# Minibinder substitutions against a phage-related protein from Gammaproteobacteria

Target, a phage-related protein from Gammaproteobacteria (possibly one domain of it): MTIKLAPLEFSGHPGPIKLFNVTPLSWKIFKCFSDEHPESNFHDDIKELPASEKSKARTLFWTLGQKCESGTPLVDMYHGDLLHQACEYSYTNQKGGHVVDKIWRIRQGDLRLYFIYLSDKRIALLHLWEKRQDKLSSSEENKLQKLAEAVAKSEDNP

Starting minibinder: SEAEREEAAREILAANGLPGAEFFIDEDPAGYVYVWAKKDRILFLFRYPKAEFERRVREVRRRRQ

Computed backbone of the complex, before any changes:
């Protein structure tokens, strides 16, 4: 399975005005997709939410965009209740080495946005889920881990 | 009307290099109109002051008269 990345872009006020001052130091935000797993389309997921949940999604994504501008580690810009490690994932890199890394979670109300860091100041968004339980189920954790592994392997280049 | 609002959003998106993008409008009663758009797998989130969006809607309405 090959995972591809597509940018997440923010803009405002009529015309091509960028709201955030993106530099080479900024975190660049991407979503994941593949022909086999088209599901990571946040647009469609958000469209189907009730109005109150759309408000939370809007805040979640806008705040993330703002905080990515500086390139500071996100853990230093969010309260620990809102952003922390959700679980770990692992993969075999191109050199045959075993790599273990973290899957992170940002919370906004009932919404949870899961992501991993990639090289070159990139962030790959994995899933946006409405949380009904305090912790991830084994099924949810496995879905995140499989997607994170696939993304990390696809992006494992010098 | 909603049709006028959608046409305004469509025109704004076209002016921003996104003609034909799939979108929906997500309005915050407190002062902003958001447009969630996608094209070519890229997700875009646009934010407009409500007054400026409504001005564009009025322009659309005038053209339909």
């Amino acid at each position: 399975m090959t995972i591809k990345l597509a940018p997440l872009e923010f803009s405002g006020h009529p015309g091509p005005i960028k709201l955030f001052n993106v530099t080479p130091l900024s975190w660049k935000i991407f979503k994941c997709f593949s022909d086999e797993h088209p599901e990571s389309n946040f647009h469609d997921d958000i469209k189907e939410l009730p109005a109150s949940e759309k408000s939370k999604a809007r805040t979640l994504f806008w705040t993330l965009g703002q905080k990515c501008e500086s390139g500071t580690p996100l853990v230093d810009m969010y309260h620990g209740d809102l952003l922390h490690q959700a679980c770990e994932y692992s993969y075999t890199n191109q050199k045959g080495g075993h790599v273990v890394d973290k899957i992170w979670r940002i919370r906004q109300g009932d919404l949870r946005l899961y992501f991993i860091y990639l090289s070159d100041k990139r962030i790959a968004l994995l899933h946006l889920w409405e949380k009904r339980q305090d912790k991830l189920s084994s099924s949810e954790e496995n879905k995140l881990q499989k997607l994170a592994e696939a993304v990390a392997k696809s992006e494992d280049n010098p | 009307s909603e049709a006028e609002r959608e046409e305004a959003a469509r025109e704004i998106l076209a002016a921003n290099g996104l003609p034909g993008a799939e979108f929906f409008i997500d309005e915050d009663p407190a002062g902003y109109v958001y447009v969630w758009a996608k094209k070519d797998r890229i997700l875009f989130l646009f934010r407009y002051p409500k007054a400026e969006f409504e001005r564009r809607v009025r322009e659309v309405r005038r053209r339909r008269q």

All structures and binding effects here are computed predictions, not experimental measurements.

## The loop and the two flanking sheet contacts

The first step is Arg41→His, and the predicted direction of binding is sharply upward. In this binder loop, arginine packs against the target's Phe33 and makes a backbone hydrogen bond to its Lys31. Histidine keeps the Phe33 contact. A compact, mostly neutral ring may suit an aromatic neighbor and a nearby lysine better than a long cation does, though the contacts alone do not explain so large a gain. This design becomes the template, the best so far, on which further steps are made.

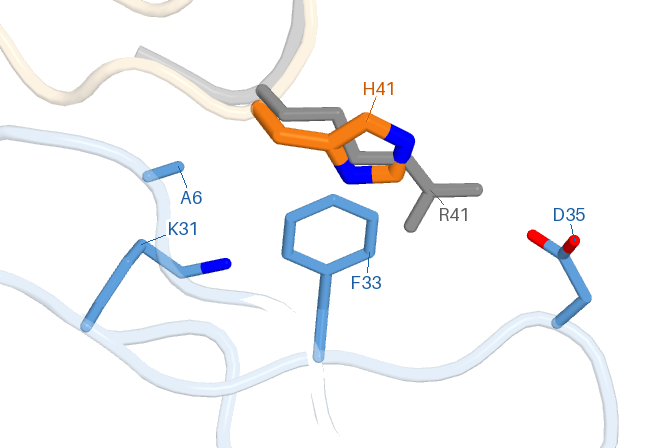
Arg41→His near the target's Lys31 and Phe33, with the old side chain in gray, the new one in orange and target residues in blue. Here and below, any dashes link polar atoms that lie close in one sampled model; some don't hold up in repeat predictions, and the text doesn't count them.

With the template as the baseline, Asp28→Ala with Arg47→Tyr greatly lowers predicted affinity. The binder's Asp28, in strand 1, forms a salt bridge with the target's Arg58. Its Arg47, in strand 3, pairs through the backbone with the target's Ser11 and His13 and lies against Trp62. The variant has no reliable docked structure. Alanine cannot keep the salt bridge and tyrosine may fit poorly, but their effects cannot be separated. Neither is kept.

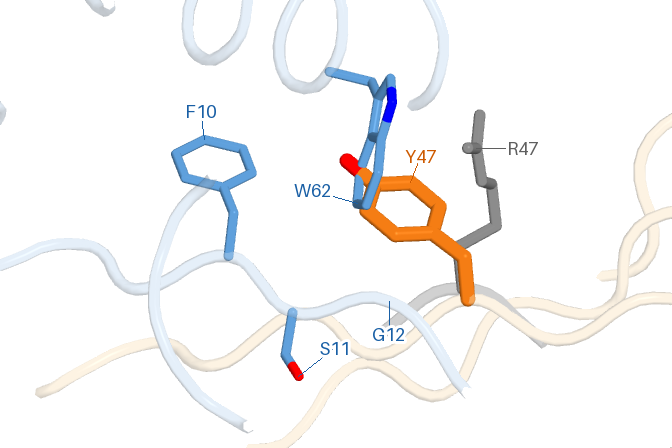
Arg47→Tyr laid onto the template's pose, beside the target's Ser11, Gly12 and Trp62.

Together, Lys38→Glu, Ile42→Ser and Tyr48→Trp weaken predicted binding. The charge reversal in strand 2 trades a salt bridge with the target's Asp44 for one with its Lys31. In strand 3, serine still touches the target's Pro7 but offers less nonpolar surface, while tryptophan adds the target's Pro14 to the existing His13 contact. The binder's Arg47 loses its backbone bond to His13, and its Tyr34 leaves the target's Trp62. These losses may outweigh the new contacts, and the template stands.

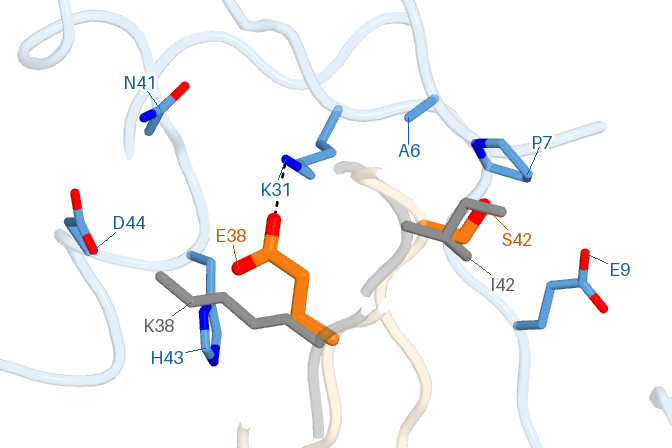
Lys38→Glu and Ile42→Ser with the target's Pro7, Lys31, His43 and Asp44.

The combination of Ile12→Ser, His41→Met and Arg56→Val is expected to weaken binding severely, and it yields no dependable complex. Only His41 has a steady target contact in the template, against Phe33. The other substitutions could act through the binder's fold, since serine removes a hydrophobic side chain from helix 1 and valine is a poorer helix former than arginine in helix 2. All are dropped.

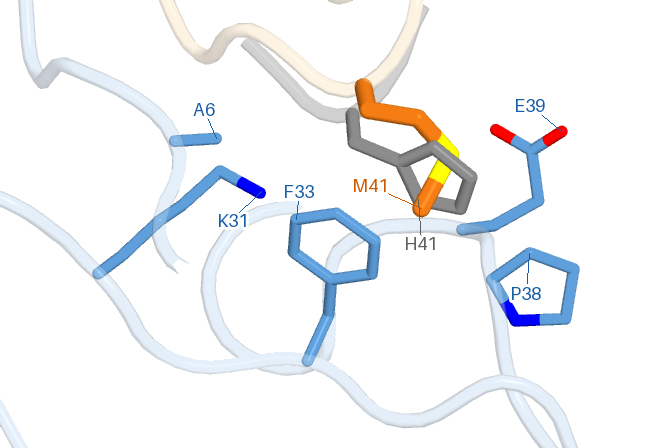
His41→Met near the target's Lys31, Phe33 and Pro38.

The prediction flags Lys38→Arg with Tyr48→Phe as likely to make little difference to affinity. Arginine preserves the salt bridge to the target's Asp44 and the packing on its His43, and adds a hydrogen bond to its Asn41. Phenylalanine stays against the target's His13 and also reaches Pro14. Both conserve the character of the original side chain, and the extra contacts bring no evident benefit, so the template is unchanged.

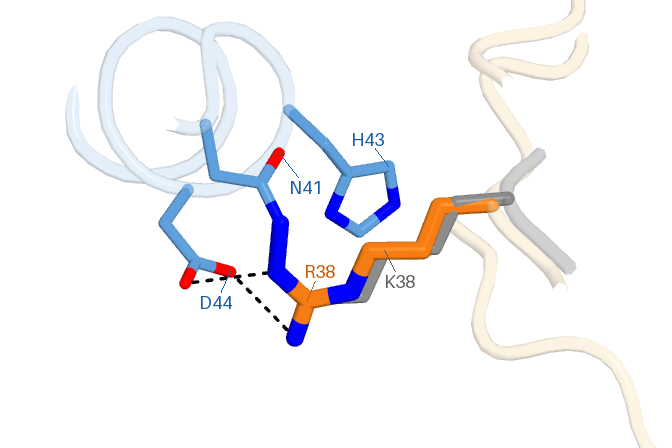
Lys38→Arg beside the target's Asn41, His43 and Asp44.

## The face against the target's helix

Carrying Asp26→Gln, the binder is predicted to bind far worse than the template. Asp26 sits in strand 1, against the target's Arg58 and salt-bridged to it. Glutamine is longer and uncharged, and with it the binder has no well-defined placement. As the only substitution in this step, it points to a need for aspartate's charge, its short reach or both. Asp26 stays.

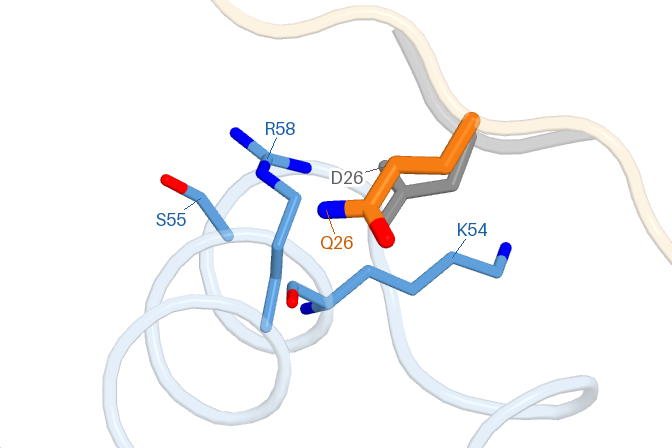
Asp26→Gln laid onto the template's pose, near the target's Lys54, Ser55 and Arg58.

For Tyr34→Trp with Leu45→Ile, predicted binding moves upward. Tryptophan in strand 2 meets the same target residues as tyrosine, Arg58 and Trp62, with a broader ring. Isoleucine in strand 3 retains the backbone bonds to the target's Glu9 and Ser11 and the packing on Phe10, while shifting from Trp62 toward Phe61. The binder's Trp36 loses touch with the target's Ala57. A larger aromatic face and a strand-favoring branched residue could each help, and both enter the template.

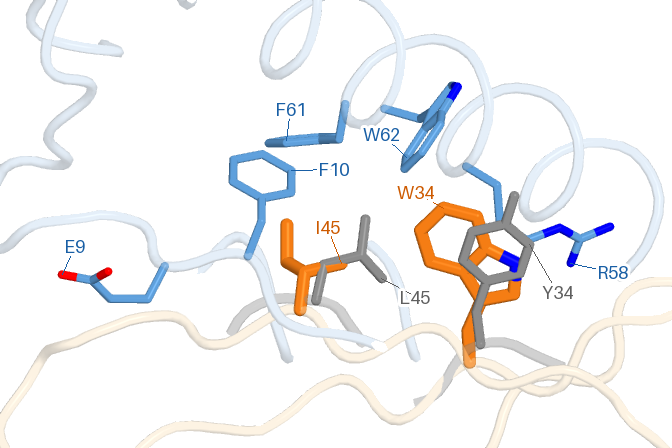
Leu45→Ile and Tyr34→Trp among the target's Phe10, Arg58, Phe61 and Trp62.

Relative to the updated template, Asp26→His with Tyr48→Phe sharply lowers computed affinity, and no trustworthy bound structure emerges. Histidine removes the carboxylate that lies against the target's Lys54 and bridges to its Arg58. Phenylalanine only removes a hydroxyl near the target's His13, and was tolerated alongside Lys38→Arg. Position 26 is therefore the likelier cause, and the pair is discarded.

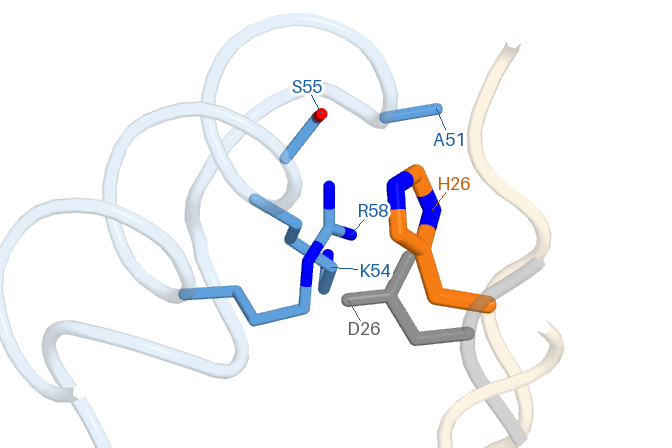
Asp26→His near the target's Lys54, Ser55 and Arg58.

Phe24→Ile, Arg47→Ser and Arg56→Pro greatly weaken predicted binding, leaving the docking uncertain. The binder's Phe24, in strand 1, spreads across the target's His43, Ile46, Lys47 and Lys54, a surface that isoleucine would probably cover less well. Serine lacks the length that lets the binder's Arg47 lie on the target's Trp62. Proline is likely to disrupt helix 2, although position 56 has no steady target contact. Any of these could be responsible, and none is retained.

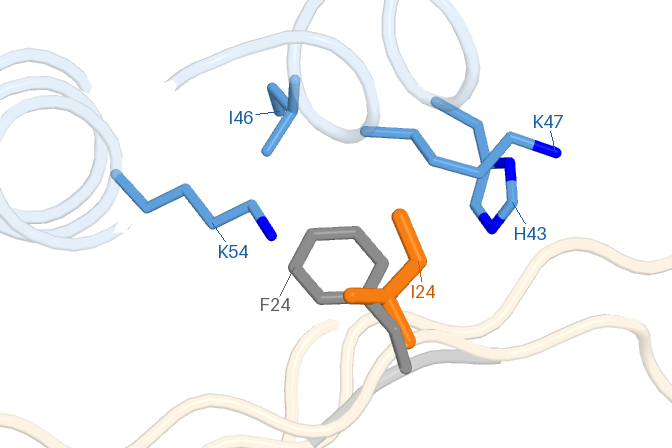
Phe24→Ile with the target's His43, Ile46, Lys47 and Lys54.

## The paired strand and its neighbors

Asn16→His, Phe44→Tyr and Arg47→Lys are together expected to improve binding. In helix 1, asparagine rests on the target's Pro16, whereas histidine only grazes its Ser11. In strand 3, tyrosine packs on the target's Glu9 as phenylalanine does. Lysine keeps the backbone pairing with Ser11 and His13 and the Trp62 contact, and also reaches the target's Ile17. The binder's Trp36 regains its contact with Ala57. Lysine's slender chain may fit this nonpolar patch well, but no substitution is isolated. All three join the template.

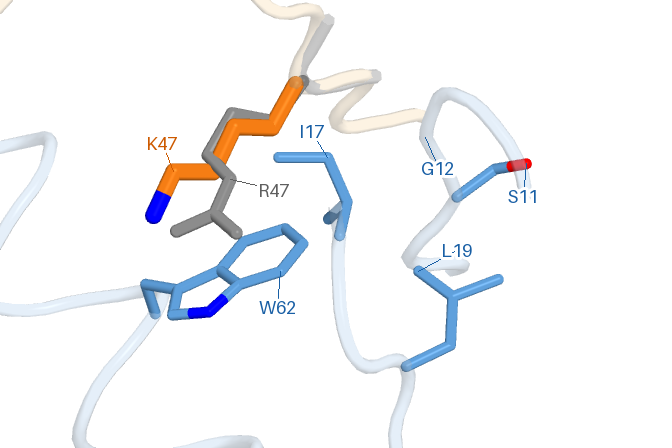
Arg47→Lys beside the target's Ser11, Ile17 and Trp62.

Trp34→Tyr, Lys38→Glu and His41→Asp are flagged for a large predicted loss of affinity, with no credible binding mode. The first shrinks the ring lying on the target's Arg58 and Trp62. The second puts a negative charge where lysine pairs with the target's Asp44. The third replaces the ring on the target's Phe33 with a carboxylate, at a position whose backbone in this template bonds to Lys31. Several contacts are plausibly weakened at once, and the template stays.

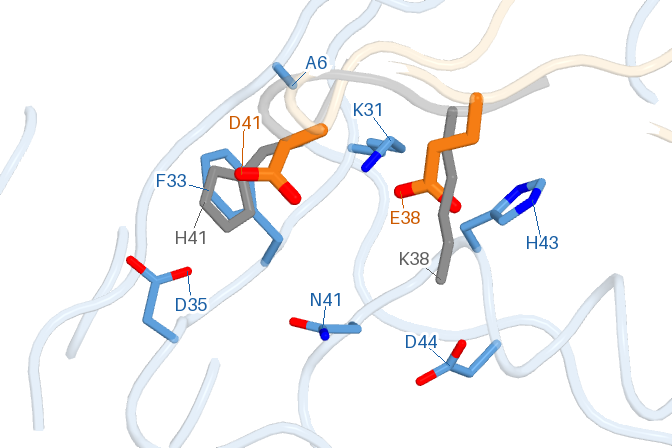
His41→Asp and Lys38→Glu with the target's Lys31, Phe33, His43 and Asp44.

With Asp28→Gly, Lys47→Gln and Tyr48→Phe, the binder is modelled as binding much worse than the template. Glycine gives up the salt bridge and hardly meets the target's Arg58. Glutamine keeps the target's Ser11 and Trp62 but loses Ile17 and the backbone bond to His13. Phenylalanine moves from the target's Gly12 and His13 to Pro14. The pattern suggests that the end of strand 3 loosens while strand 1 loses a charged anchor. The variant is set aside.

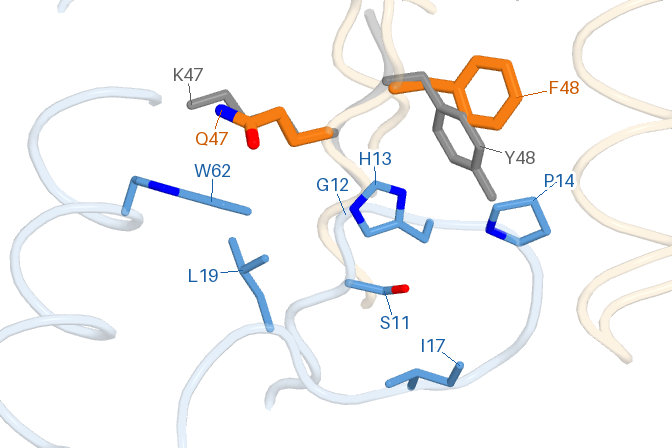
Lys47→Gln and Tyr48→Phe near the target's Ser11, His13, Pro14, Ile17 and Trp62.

For His41→Asn with Ile42→Thr, the computed direction is steeply downward. Asparagine still contacts the target's Lys31 and Phe33, and threonine still touches its Pro7, but the binder's neighboring Leu43 loses its backbone bond to Pro7. Smaller, polar side chains may hold the start of strand 3 less firmly, though these modest changes only partly account for the size of the drop. His41 and Ile42 remain.

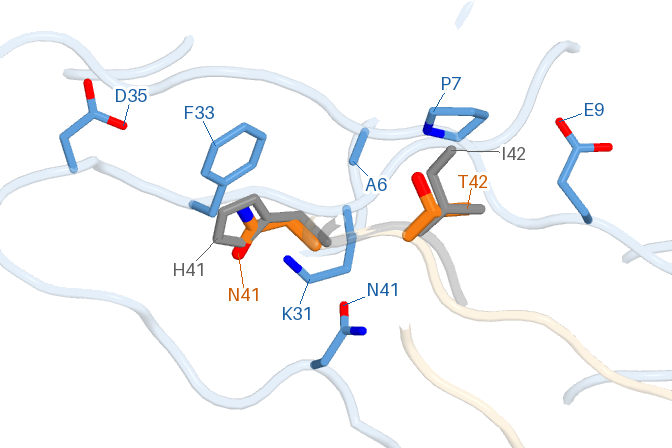
His41→Asn and Ile42→Thr with the target's Pro7, Lys31 and Phe33.

Measured against the template's prediction, His41→Tyr with Leu43→Phe lowers expected affinity. Tyrosine keeps histidine's partners and adds the target's Pro38. Phenylalanine extends beyond the target's Leu8 and His43 to its Phe42, Ile46 and Phe61, yet the backbone bond from this position to Pro7 disappears. The added bulk may push the paired strands apart, so more contacts need not mean a better fit. Neither substitution is adopted.

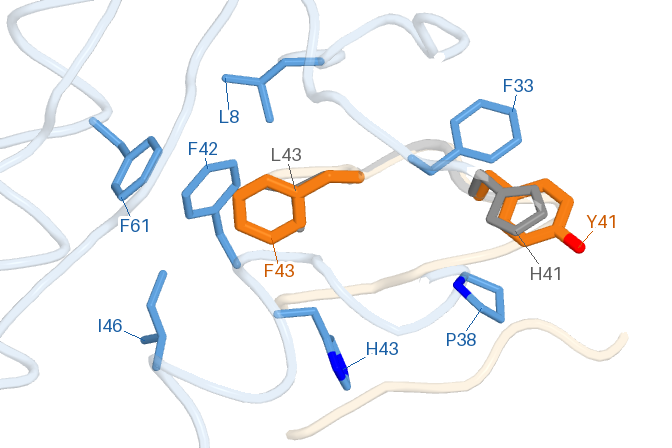
Leu43→Phe and His41→Tyr among the target's Leu8, Phe33, Pro38, Phe42, Ile46 and Phe61.

## The aromatic patch and the rim

Tyr32→Lys, Trp34→Glu and Ile45→Val severely weaken predicted binding, and the complex cannot be placed with confidence. In the template, Tyr32 in strand 2 covers the target's Ile17, Trp34 covers its Arg58 and Trp62, and Ile45 sits against its Phe10, Phe61 and Trp62. Swapping the rings for charged side chains and shortening the isoleucine probably strips away much of this hydrophobic packing. The template is retained.

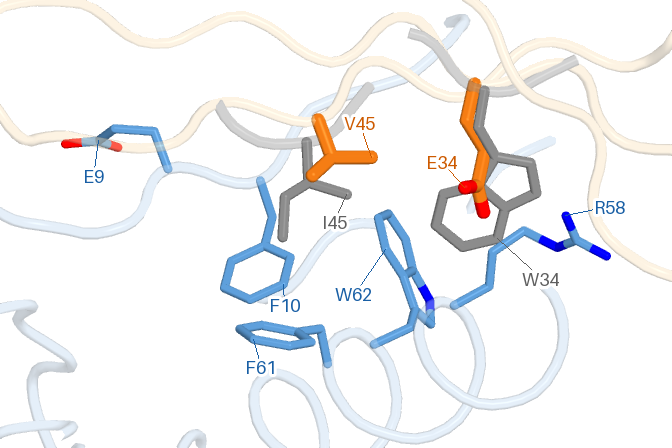
Ile45→Val and Trp34→Glu laid onto the template's pose, facing the target's Phe10, Arg58, Phe61 and Trp62.

Asp26→Asn is expected to weaken binding greatly, again without a reliable bound structure. Asparagine is nearly the same size and shape as aspartate, but cannot form the salt bridge with the target's Arg58. Together with the glutamine and histidine variants, this strongly suggests that the negative charge is what matters beside the target's Lys54 and Arg58. Aspartate is kept.

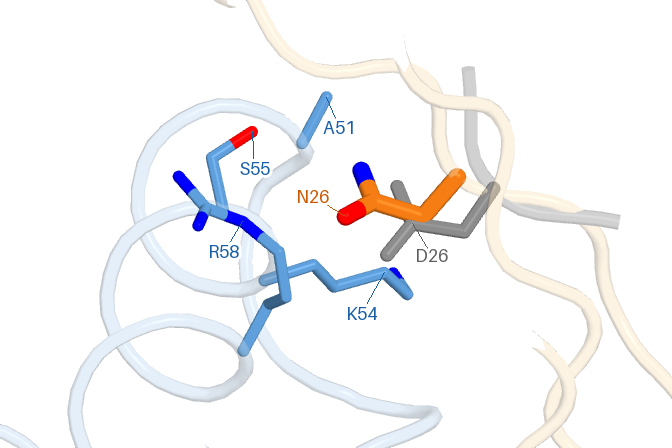
Asp26→Asn near the target's Lys54, Ser55 and Arg58.

Tyr48→Thr is flagged as probably neutral for predicted affinity. Tyrosine lies against the target's Gly12 and His13, whereas threonine only brushes His13. The ring therefore seems to contribute little, which also argues against blaming position 48 for the losses in the combined steps. With no clear gain, the template keeps tyrosine.

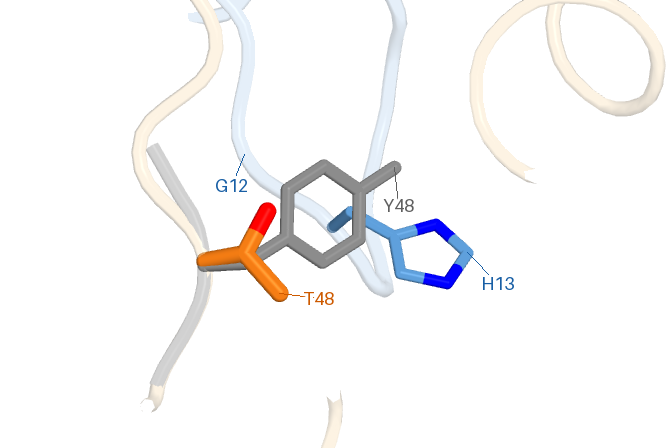
Tyr48→Thr beside the target's Gly12 and His13.

Carrying Glu27→Asp, Tyr32→Phe and Ile45→His, the binder is predicted to bind far less well, and its position is unresolved. Glu27, in strand 1, bonds to the target's Arg58 through the backbone, which aspartate could also do. Phenylalanine preserves the ring that meets the target's Ile17. Histidine is the most drastic change, putting a polar ring among the target's Phe10, Phe61 and Trp62. It is the main suspect, though untested alone, and none of these is carried forward.

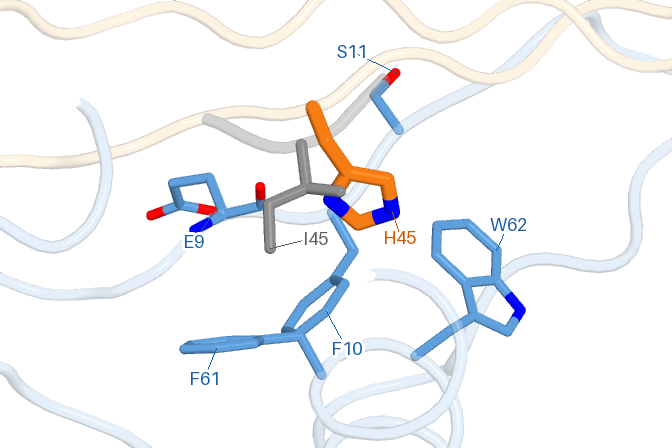
Ile45→His laid onto the template's pose, among the target's Phe10, Phe61 and Trp62.

For His16→Ala, Phe23→Leu and Asp28→Glu, predicted binding moves downward. Position 16 exchanges a faint contact with the target's Ser11 for one with its Pro16. Position 23, in strand 1, only skims the target's His43 either way. Glutamate retains the salt bridge to Arg58 but loses aspartate's packing against it. The longer acid may fit less snugly, or the other substitutions may affect the fold, and the contacts do not settle which. The template is unchanged.

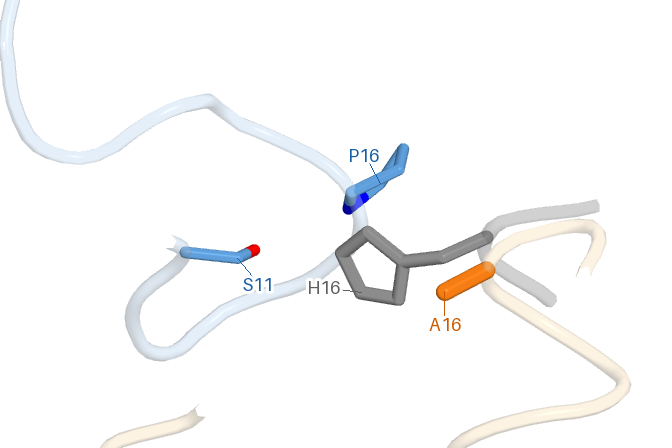
His16→Ala near the target's Ser11 and Pro16.

## The resulting interface

The best design carries Asn16→His, Tyr34→Trp, Arg41→His, Phe44→Tyr, Leu45→Ile and Arg47→Lys. It is predicted to bind far better than the starting design, with a confidently modelled interface.

Final minibinder: SEAEREEAAREILAAHGLPGAEFFIDEDPAGYVWVWAKKDHILYIFKYPKAEFERRVREVRRRRQ

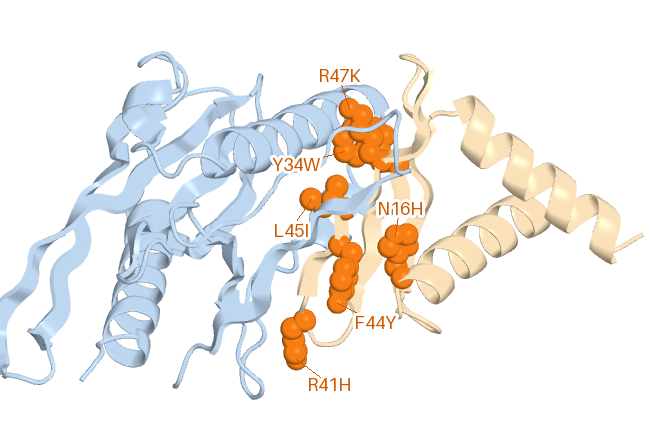
The whole final complex, with the target in pale blue, the binder in pale orange and side chains that differ from the start as orange spheres.

The predictions favor a binder whose strand 3 pairs with the target's backbone from Pro7 to His13, through binder positions 43, 45 and 47. The preferred side chains there are a moderately sized leucine at 43, a hydrophobic isoleucine at 45 against Phe10, Phe61 and Trp62, and a long, positive lysine at 47. Histidine at 41, against the target's Phe33, gives the clearest gain from a single substitution.

Along the target's helical face, the strongest requirement is a negative charge at binder position 26, paired with Arg58 and supported by Asp28. The binder's Phe24, Trp34 and Trp36 supply broad aromatic packing, and a positive residue at 38 complements the target's Asp44. Most of these preferences come from combined substitutions or unchanged contacts, so they are less certain than those at 26 and 41. Position 48 appears permissive.

Above all, the predictions argue against neutralizing Asp26. They also disfavor combinations that put polar or charged residues against the aromatic patch, reverse the charge at 38, or add side-chain contacts at the expense of backbone pairing.